# Mutating a helical minibinder against a DUF2249 domain

The site on this DUF2249 domain-containing protein from Pseudomonadota posed a mixed chemical problem. Alanine and glycine lay among aromatic rings on a helix, beside a strand and several charged side chains, so a binder had to cover uneven nonpolar ground while accommodating polar groups.

Target sequence: MPHDCSAPMSPGRTYVFDARGVDRRFRHAAIFGALHTLLPGESMRFCNDHDPIPLLNEIDDVFGERVNVVYHRRSVGDVVIDFRLRS

Starting minibinder, 93 residues: MDEALAFIARVFRASGMSAEQLINFAKSGKPERAYAVLSLLAIYLLRQPDPKDRKLGREALRALKRYRPKLKNMPPSYLEDVDEAIKELLKEQ

In silico complex, binder last:
């Protein structure tokens, strides 16, 4: 069954990336490329089958407070996170 | 791969910038932004059916090599994954 990446509306534009089944190498490039492209107020909605702790640490190291992290779902097989760019 | 390309396309389309404008946008920032955006452009453009797009993808690939020695505070695992993704794309050519 397709996974539902839906979550509450956010104030800015939100770009959904369903990362389940995506090759790690291309997934990694897409995440950082998008975070460097998005404008303040925009978000990447990241959909994954597990809690991506190493990725979260990397994003924090690179962006710090410039990227706000909000979990919408955090259960086994169903993880939805918004990475929102601040000004 | 197809979902990564679709996501990239949505981000680029919403930006309102052409591929050429995105290359210039990438180059106007810090080396880390340039590297991340140019590698993304290369991954997307090299897979497009239009030879003009693939040519721009090769341009992005050449440009990103200039930024690699300038990078600071980029995660090593990210750099490794990008290197491997580029190698895979070049095998497809």
């Amino acid at each position: 069954m397709p996974h539902d990446c839906s979550a509450p509306m956010s104030p800015g534009r939100t770009y959904v990336f369903d990362a389940r089944g995506v090759d790690r190498r291309f997934r990694h490039a897409a995440i950082f490329g998008a975070l460097h492209t998005l404008l303040p107020g925009e978000s990447m909605r990241f959909c994954n089958d597990h809690d991506p702790i190493p990725l979260l640490n990397e994003i924090d190291d690179v962006f710090g407070e410039r990227v706000n992290v909000v979990y919408h779902r955090r259960s086994v097989g169903d993880v939805v996170i918004d990475f929102r760019l601040r000004s | 791969m197809d979902e990564a390309l679709a996501f990239i396309a949505r981000v680029f389309r919403a930006s309102g910038m052409s591929a050429e404008q995105l290359i210039n946008f990438a180059k106007s920032g810090k080396p880390e932004r340039a590297y991340a955006v140019l590698s993304l452009l290369a991954i997307y453009l090299l897979r497009q059916p239009d030879p003009k797009d693939r040519k721009l993808g090769r341009e992005a690939l050449r440009a990103l090599k200039r930024y690699r020695p300038k990078l600071k505070n980029m995660p090593p695992s990210y750099l490794e994954d990008v290197d491997e993704a580029i190698k895979e794309l070049l095998k497809e050519q």

All structures and outcomes here were model predictions, and none was tested experimentally. Each trial mutated the incumbent, meaning the best design so far. Residues belong to the binder unless marked as the target's.

## Trial 1: A to T at position 14, V to P at position 82

A14 rested against target Y15, and V82 against target A29. With both mutations introduced, predicted binding was far looser. No reliable placement of the binder emerged. Proline may have disrupted helix 5 by removing a backbone hydrogen bond, though the branched threonine could also have contributed.

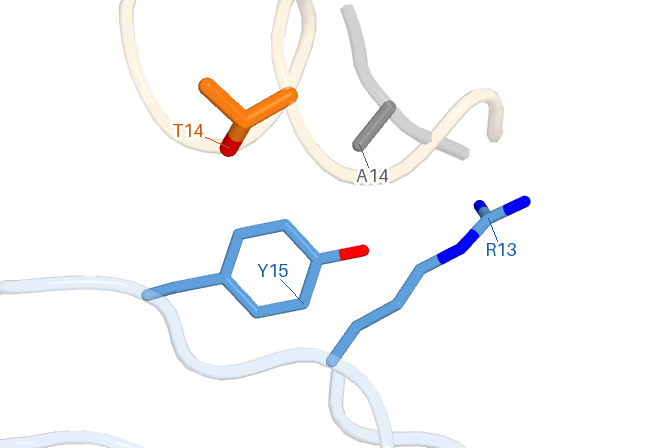
A to T at position 14 near target R13 and Y15, with the old side chain gray, the new one orange and target residues blue. Each close-up shows one of several predicted models, with close polar atoms joined by dashes; the description keeps to bonds found in a majority of the models.

## Trial 2: F to W at position 7, I to F at position 8, E to D at position 84

F7 sat among target Y15, V16, F17, A30, A34 and M44, while I8 touched target A30 and E84 target R25. Through these mutations, predicted affinity fell sharply. The complex could not be modelled with confidence. Two larger, adjacent side chains plausibly overcrowded the binding face of helix 1.

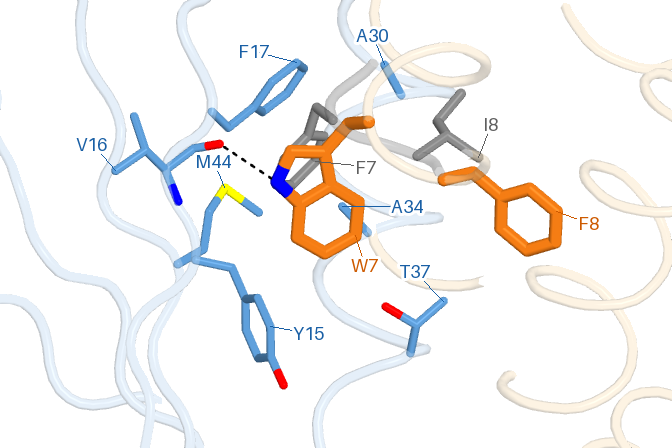
F to W at position 7 and I to F at position 8, among target Y15, F17, A30 and A34.

## Trial 3: N to S at position 73, E to V at position 88, L to Y at position 89

N73 grazed target V62, and E88 and L89 both lay against target F26. The variant's computed affinity was lower than the incumbent's. V88 still met that ring, but S73 and Y89 had no stable partner. Losing the leucine's packing probably outweighed new contacts from A4 to target F17 and from F12 and F25 to target T37.

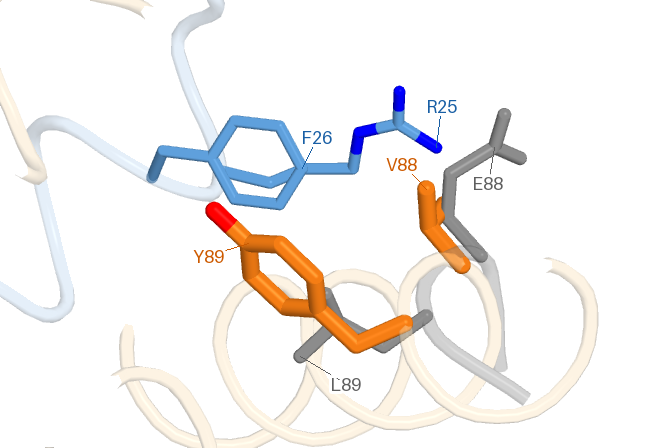
E to V at position 88 and L to Y at position 89, beside target R25 and F26.

## Trial 4: F to A at position 25, Y to F at position 78, A to V at position 85

F25 skimmed target H36, Y78 leaned on target H28 and F32, and A85 on target R25 and F26. This variant was predicted to be a much weaker binder. Its position on the target was uncertain, leaving the lost ring, the missing hydroxyl and the bulkier valine all possible causes.

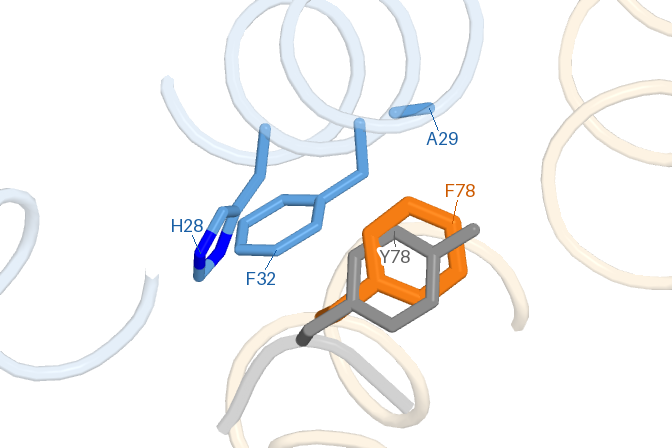
Y to F at position 78, overlaid on the earlier design's pose, with target H28, A29 and F32.

## Trial 5: L to F at position 40, P to V at position 75, E to R at position 88

L40 covered target A30 and G33, P75 met target F32, E58 and V62, and E88 touched target F26. The modelled interaction was weakened. F40 added target A34, and R88 formed a salt bridge with target D23 but approached the positive target R25. V75 retained only target E58. Lost loop packing and charge repulsion may have outweighed the gains.

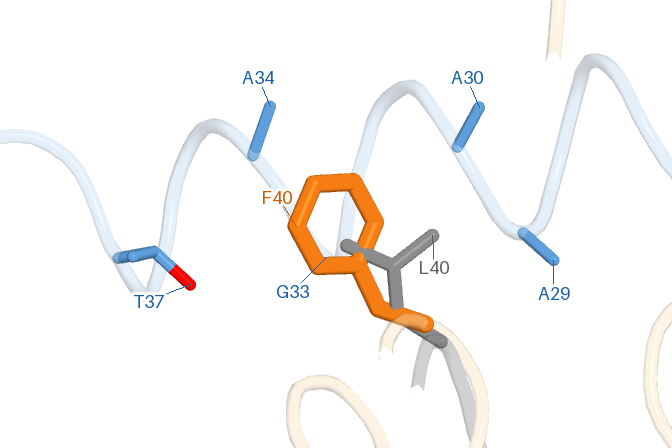
L to F at position 40, facing target A30, G33 and A34.

## Trial 6: V to I at position 11, E to D at position 32

V11 contacted target Y15, T37 and L38, whereas E32 hardly reached target H36. With these mutations, predicted binding tightened, and the variant became the incumbent. I11 met target Y15, A34 and L38, while D32 stayed peripheral. A4, V37 and Y78 gained contacts with target F17, T37 and A29, respectively. Isoleucine's extra carbon probably filled the nonpolar patch better, although neither mutation was tried alone.

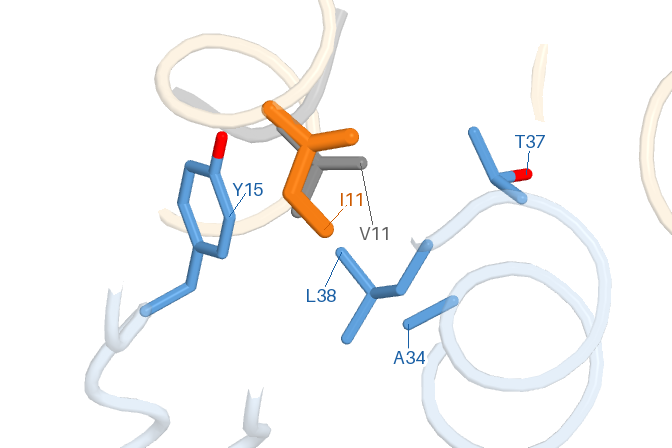
V to I at position 11, among target Y15, A34, T37 and L38.

## Trial 7: M to S at position 1, E to Q at position 3, M to L at position 74

M1 lay on target F26, E3 brushed target F17, D18 and V22, and M74 brushed target H36. Through these mutations, computed affinity rose, and all three were carried forward.

Q3 hydrogen-bonded to the backbone of target D18 and R20 and packed against target V22. S1 left target F26, which gained contacts from R47 and E88, and L74 remained marginal. Glutamine seemed the likeliest contributor, since its amide can both donate and accept hydrogen bonds without repelling target D18, but its effect was not isolated.

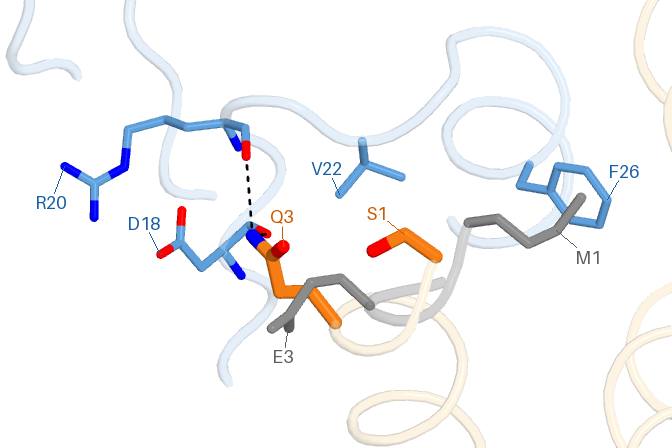
E to Q at position 3 and M to S at position 1, with target D18, R20, V22 and F26.

## Trial 8: S to R at position 15, R to K at position 33, R to Q at position 47

S15 had no regular partner, R33 lay along target H36 and hydrogen-bonded to its backbone, and R47 touched target F26. Predicted affinity was lower than the incumbent's.

R15 hydrogen-bonded to target Y15 and the backbone of target T37, touched target L39 and formed a salt bridge with target E42. K33 lost the backbone bond. Q47 still reached target F26, but E88 no longer did. Either loss might have outweighed the new bonds.

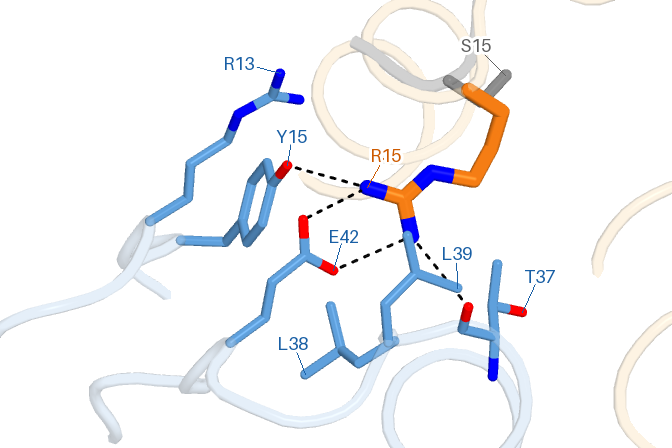
S to R at position 15, near target Y15, T37, L39 and E42.

## Trial 9: R to Q at position 10, R to K at position 33

R10 and R33 hydrogen-bonded to the target backbone at V16 and H36, respectively. In predicted binding, this variant was about level with the incumbent, which stayed. Q10 kept its bond, suggesting that a neutral amide could serve there. K33 kept only the packing, so the bond at that position appeared dispensable.

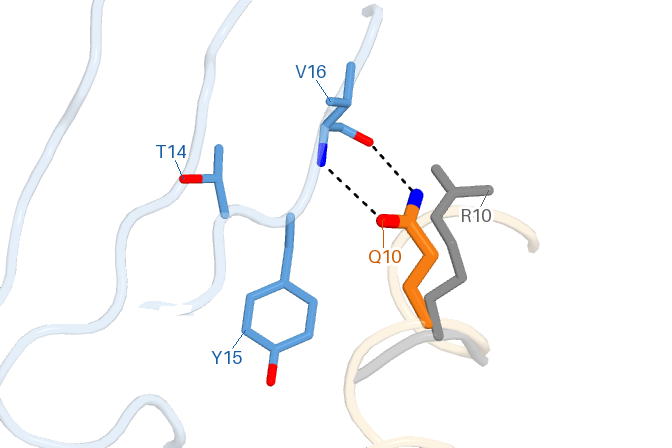
R to Q at position 10, alongside target T14, Y15 and V16.

## Trial 10: S to R at position 15, R to K at position 33

S15 lacked a lasting contact, and R33 held target H36. The modelled interaction was essentially preserved, and neither mutation was kept. R15 bonded to target Y15 and E42, while K33 again only packed. Trial 8 differed solely by glutamine at position 47, which implicated that mutation in the earlier decline, perhaps because arginine covered target F26 better.

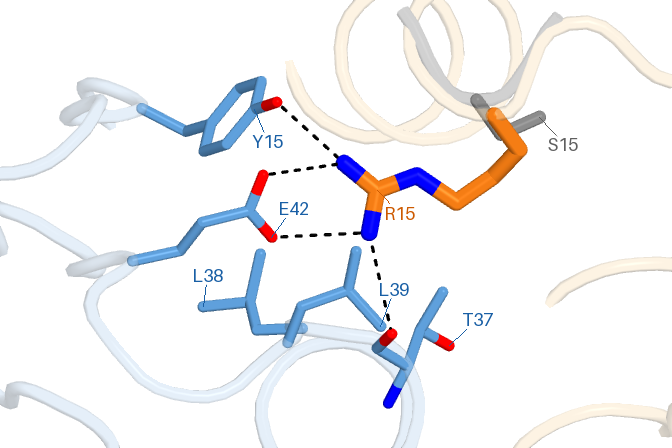
S to R at position 15, with target Y15 and E42.

## Trial 11: S to R at position 15, A to G at position 36, R to E at position 62

Of the original residues, only A36 consistently touched the target, at H36. With the mutations introduced, predicted binding stayed steady, and the incumbent remained. R15 engaged target Y15, L39 and E42, but G36 only grazed target G33 and H36, and R47 left target F26. Gains and losses may have cancelled, or each may have been small.

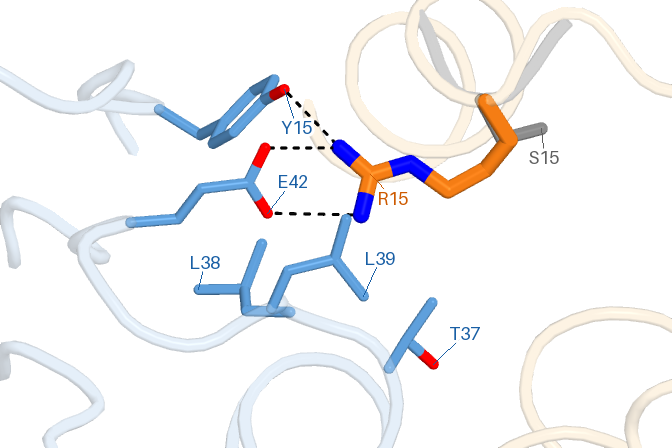
S to R at position 15, beside target Y15, L39 and E42.

## Trial 12: Q to H at position 3, I to A at position 11, A to V at position 85

Q3 bonded to the backbone of target D18 and R20. In this incumbent, I11 touched target Y15, A34, T37 and L38, and A85 met target R25 and F26. Through these mutations, predicted affinity fell steeply.

The binder shifted. H3 touched target D18 without the backbone bonds, A11 lost stable contact, and V85 kept only target F26. F7, A14 and V37 also lost contacts. Loosening helix 1 at two points probably cost more than a new salt bridge from E92 to target R25 could repay.

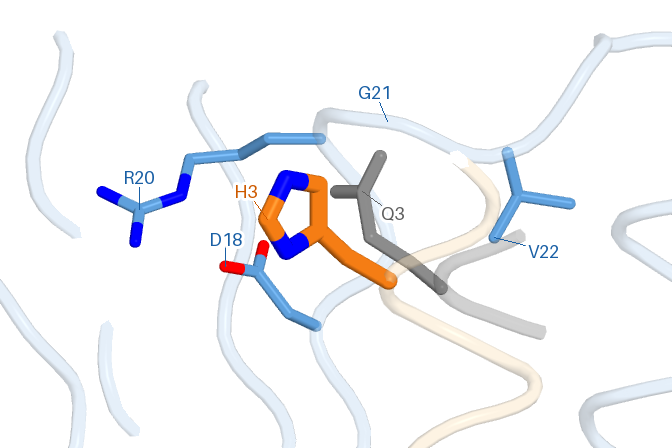
Q to H at position 3, near target D18, R20 and V22.

## Trial 13: S to R at position 15, M to K at position 17

Neither S15 nor M17 had a persistent target contact. Computed affinity was similar to that of the incumbent, which was retained. R15 again bonded to target Y15 and E42, K17 stayed uninvolved, and I8 picked up target A30. The new polar bonds may only have repaid the cost of displacing water.

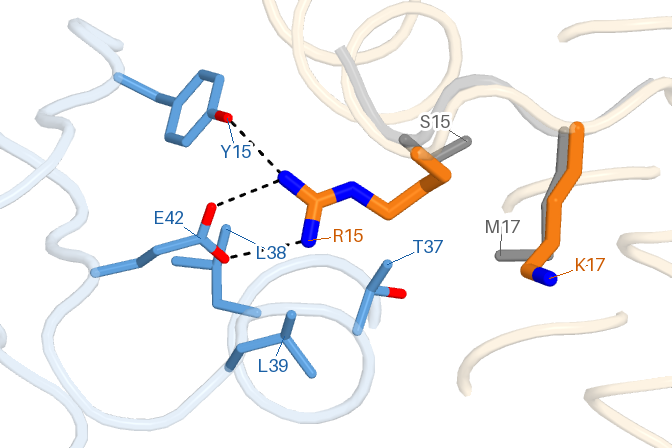
S to R at position 15 and M to K at position 17, with target Y15, L39 and E42.

## Trial 14: S to R at position 15, A to G at position 36

S15 was unengaged, and the A36 methyl group met target H36. The variant was predicted to bind much like the incumbent and was not adopted. R15 reached target Y15, T37, L39 and E42, while G36 made little contact and both R47 and E88 left target F26. The resemblance to trial 11 suggested that the charge at position 62 mattered little.

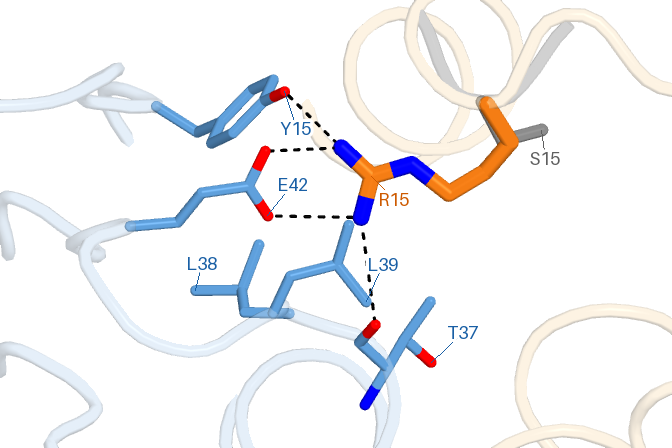
S to R at position 15, facing target Y15, T37, L39 and E42.

## Trial 15: R to E at position 33, L to V at position 40

R33 held target H36, and L40 lay over target A30 and G33. The modelled interaction was greatly weakened, with no dependable bound arrangement. Valine may have been too short to reach those small target residues, and glutamate reversed a charge that the tolerated lysine had conserved.

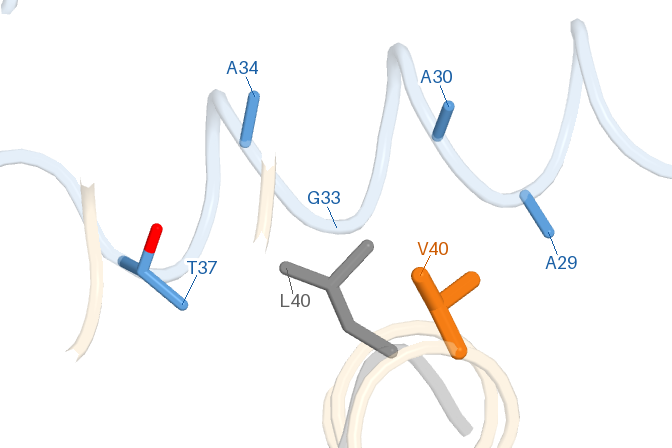
L to V at position 40, opposite target A30, G33 and A34.

## Trial 16: A to M at position 36, L to K at position 74, P to E at position 75

A36 sat against target H36, which L74 just skimmed, and P75 nestled among target F32, E58 and V62. With these mutations, predicted binding was far looser. No trustworthy contacts were available to explain it. Methionine could have crowded the target helix, or glutamate could have been repelled by target E58.

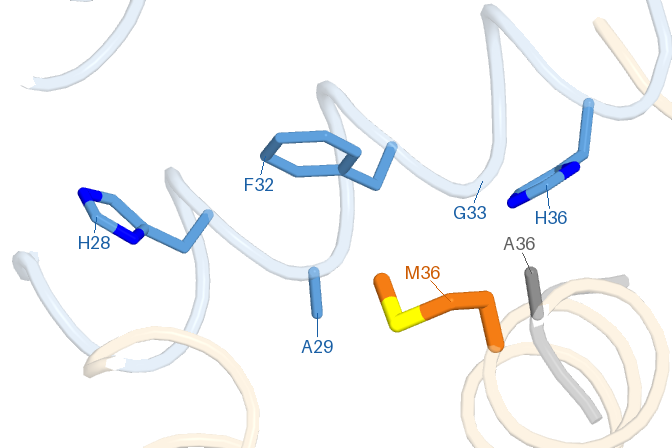
A to M at position 36, near target F32, G33 and H36.

## Trial 17: A to R at position 14, I to T at position 43

A14 touched target Y15, and I43 touched target F26. Through these mutations, expected affinity dropped sharply, and the binding geometry became uncertain. Both trials that enlarged A14 fared badly, consistent with limited room, but neither isolated it. Here, the smaller, polar threonine may also have covered target F26 poorly.

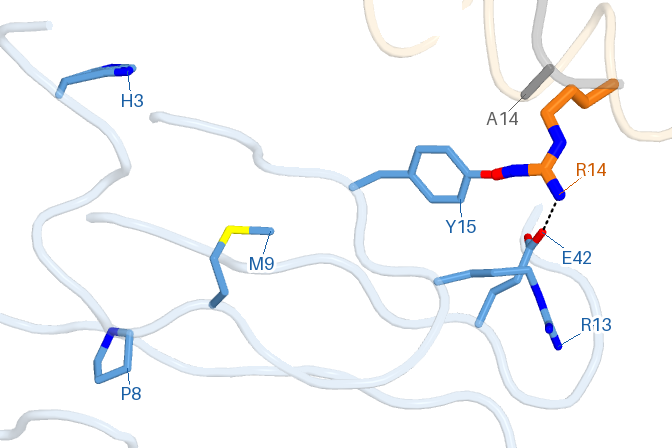
A to R at position 14, with target R13, Y15 and E42.

## Trial 18: F to H at position 7, F to M at position 12, R to Y at position 13

F7 spanned the target's strand and helix, including Y15, F17 and A34, while F12 and R13 had no stable target partners. This variant was predicted to be a far weaker binder and could not be placed reliably. Histidine was plausibly too polar for that nonpolar patch, although the other mutations might have disturbed the binder's fold.

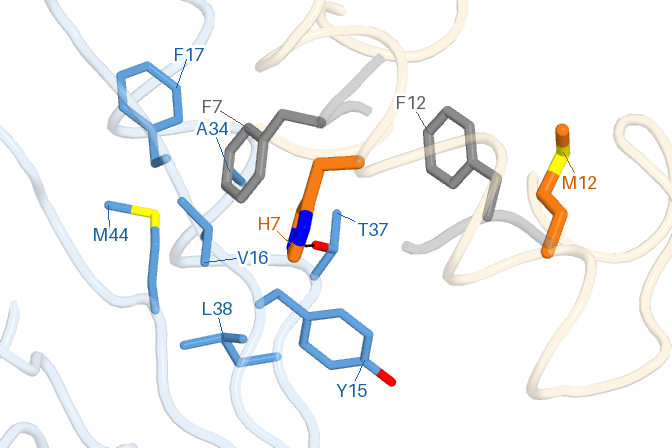
F to H at position 7 and F to M at position 12, with target Y15, F17, A34 and M44.

## The resulting design

The best design by prediction came from trial 7. It carried M to S at position 1, E to Q at position 3, V to I at position 11, E to D at position 32 and M to L at position 74.

Final sequence: SDQALAFIARIFRASGMSAEQLINFAKSGKPDRAYAVLSLLAIYLLRQPDPKDRKLGREALRALKRYRPKLKNLPPSYLEDVDEAIKELLKEQ

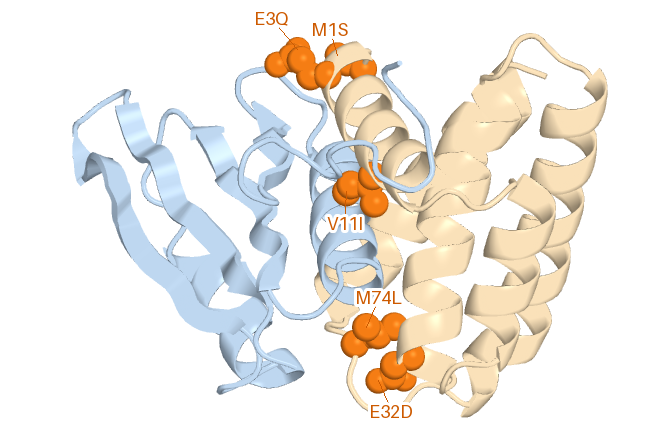
The whole final complex, with the target pale blue, the binder pale orange and side chains that differ from the start as orange spheres.

## What this target wants from a binder

The predictions favored closely fitted nonpolar side chains on helix 1: phenylalanine at position 7, isoleucine at 11 and alanine at 14, gathered around target Y15. Beside them, they favored hydrogen bonds to the target backbone, from glutamine at 3 and arginine or glutamine at 10.

On helix 3, they favored a long, positive side chain at 33 and a small residue at 36 by target H36, with leucine at 40 over target A30 and G33. I43, R47, A85, E88 and L89 surrounded target F26. P75 and Y78 covered target F32, while S77 and D81, which were never varied, made polar bonds to target E58 and to target R24 and H28, respectively.

The predictions disfavored variants that enlarged snugly packed residues, shrank nonpolar contacts or made them polar, put proline in helix 5, or brought like charges together, although these mutations came in groups and individual blame remained an inference. Extra contacts alone were not enough: arginine at 15 repeatedly formed a salt bridge, yet no variant carrying it improved predicted binding.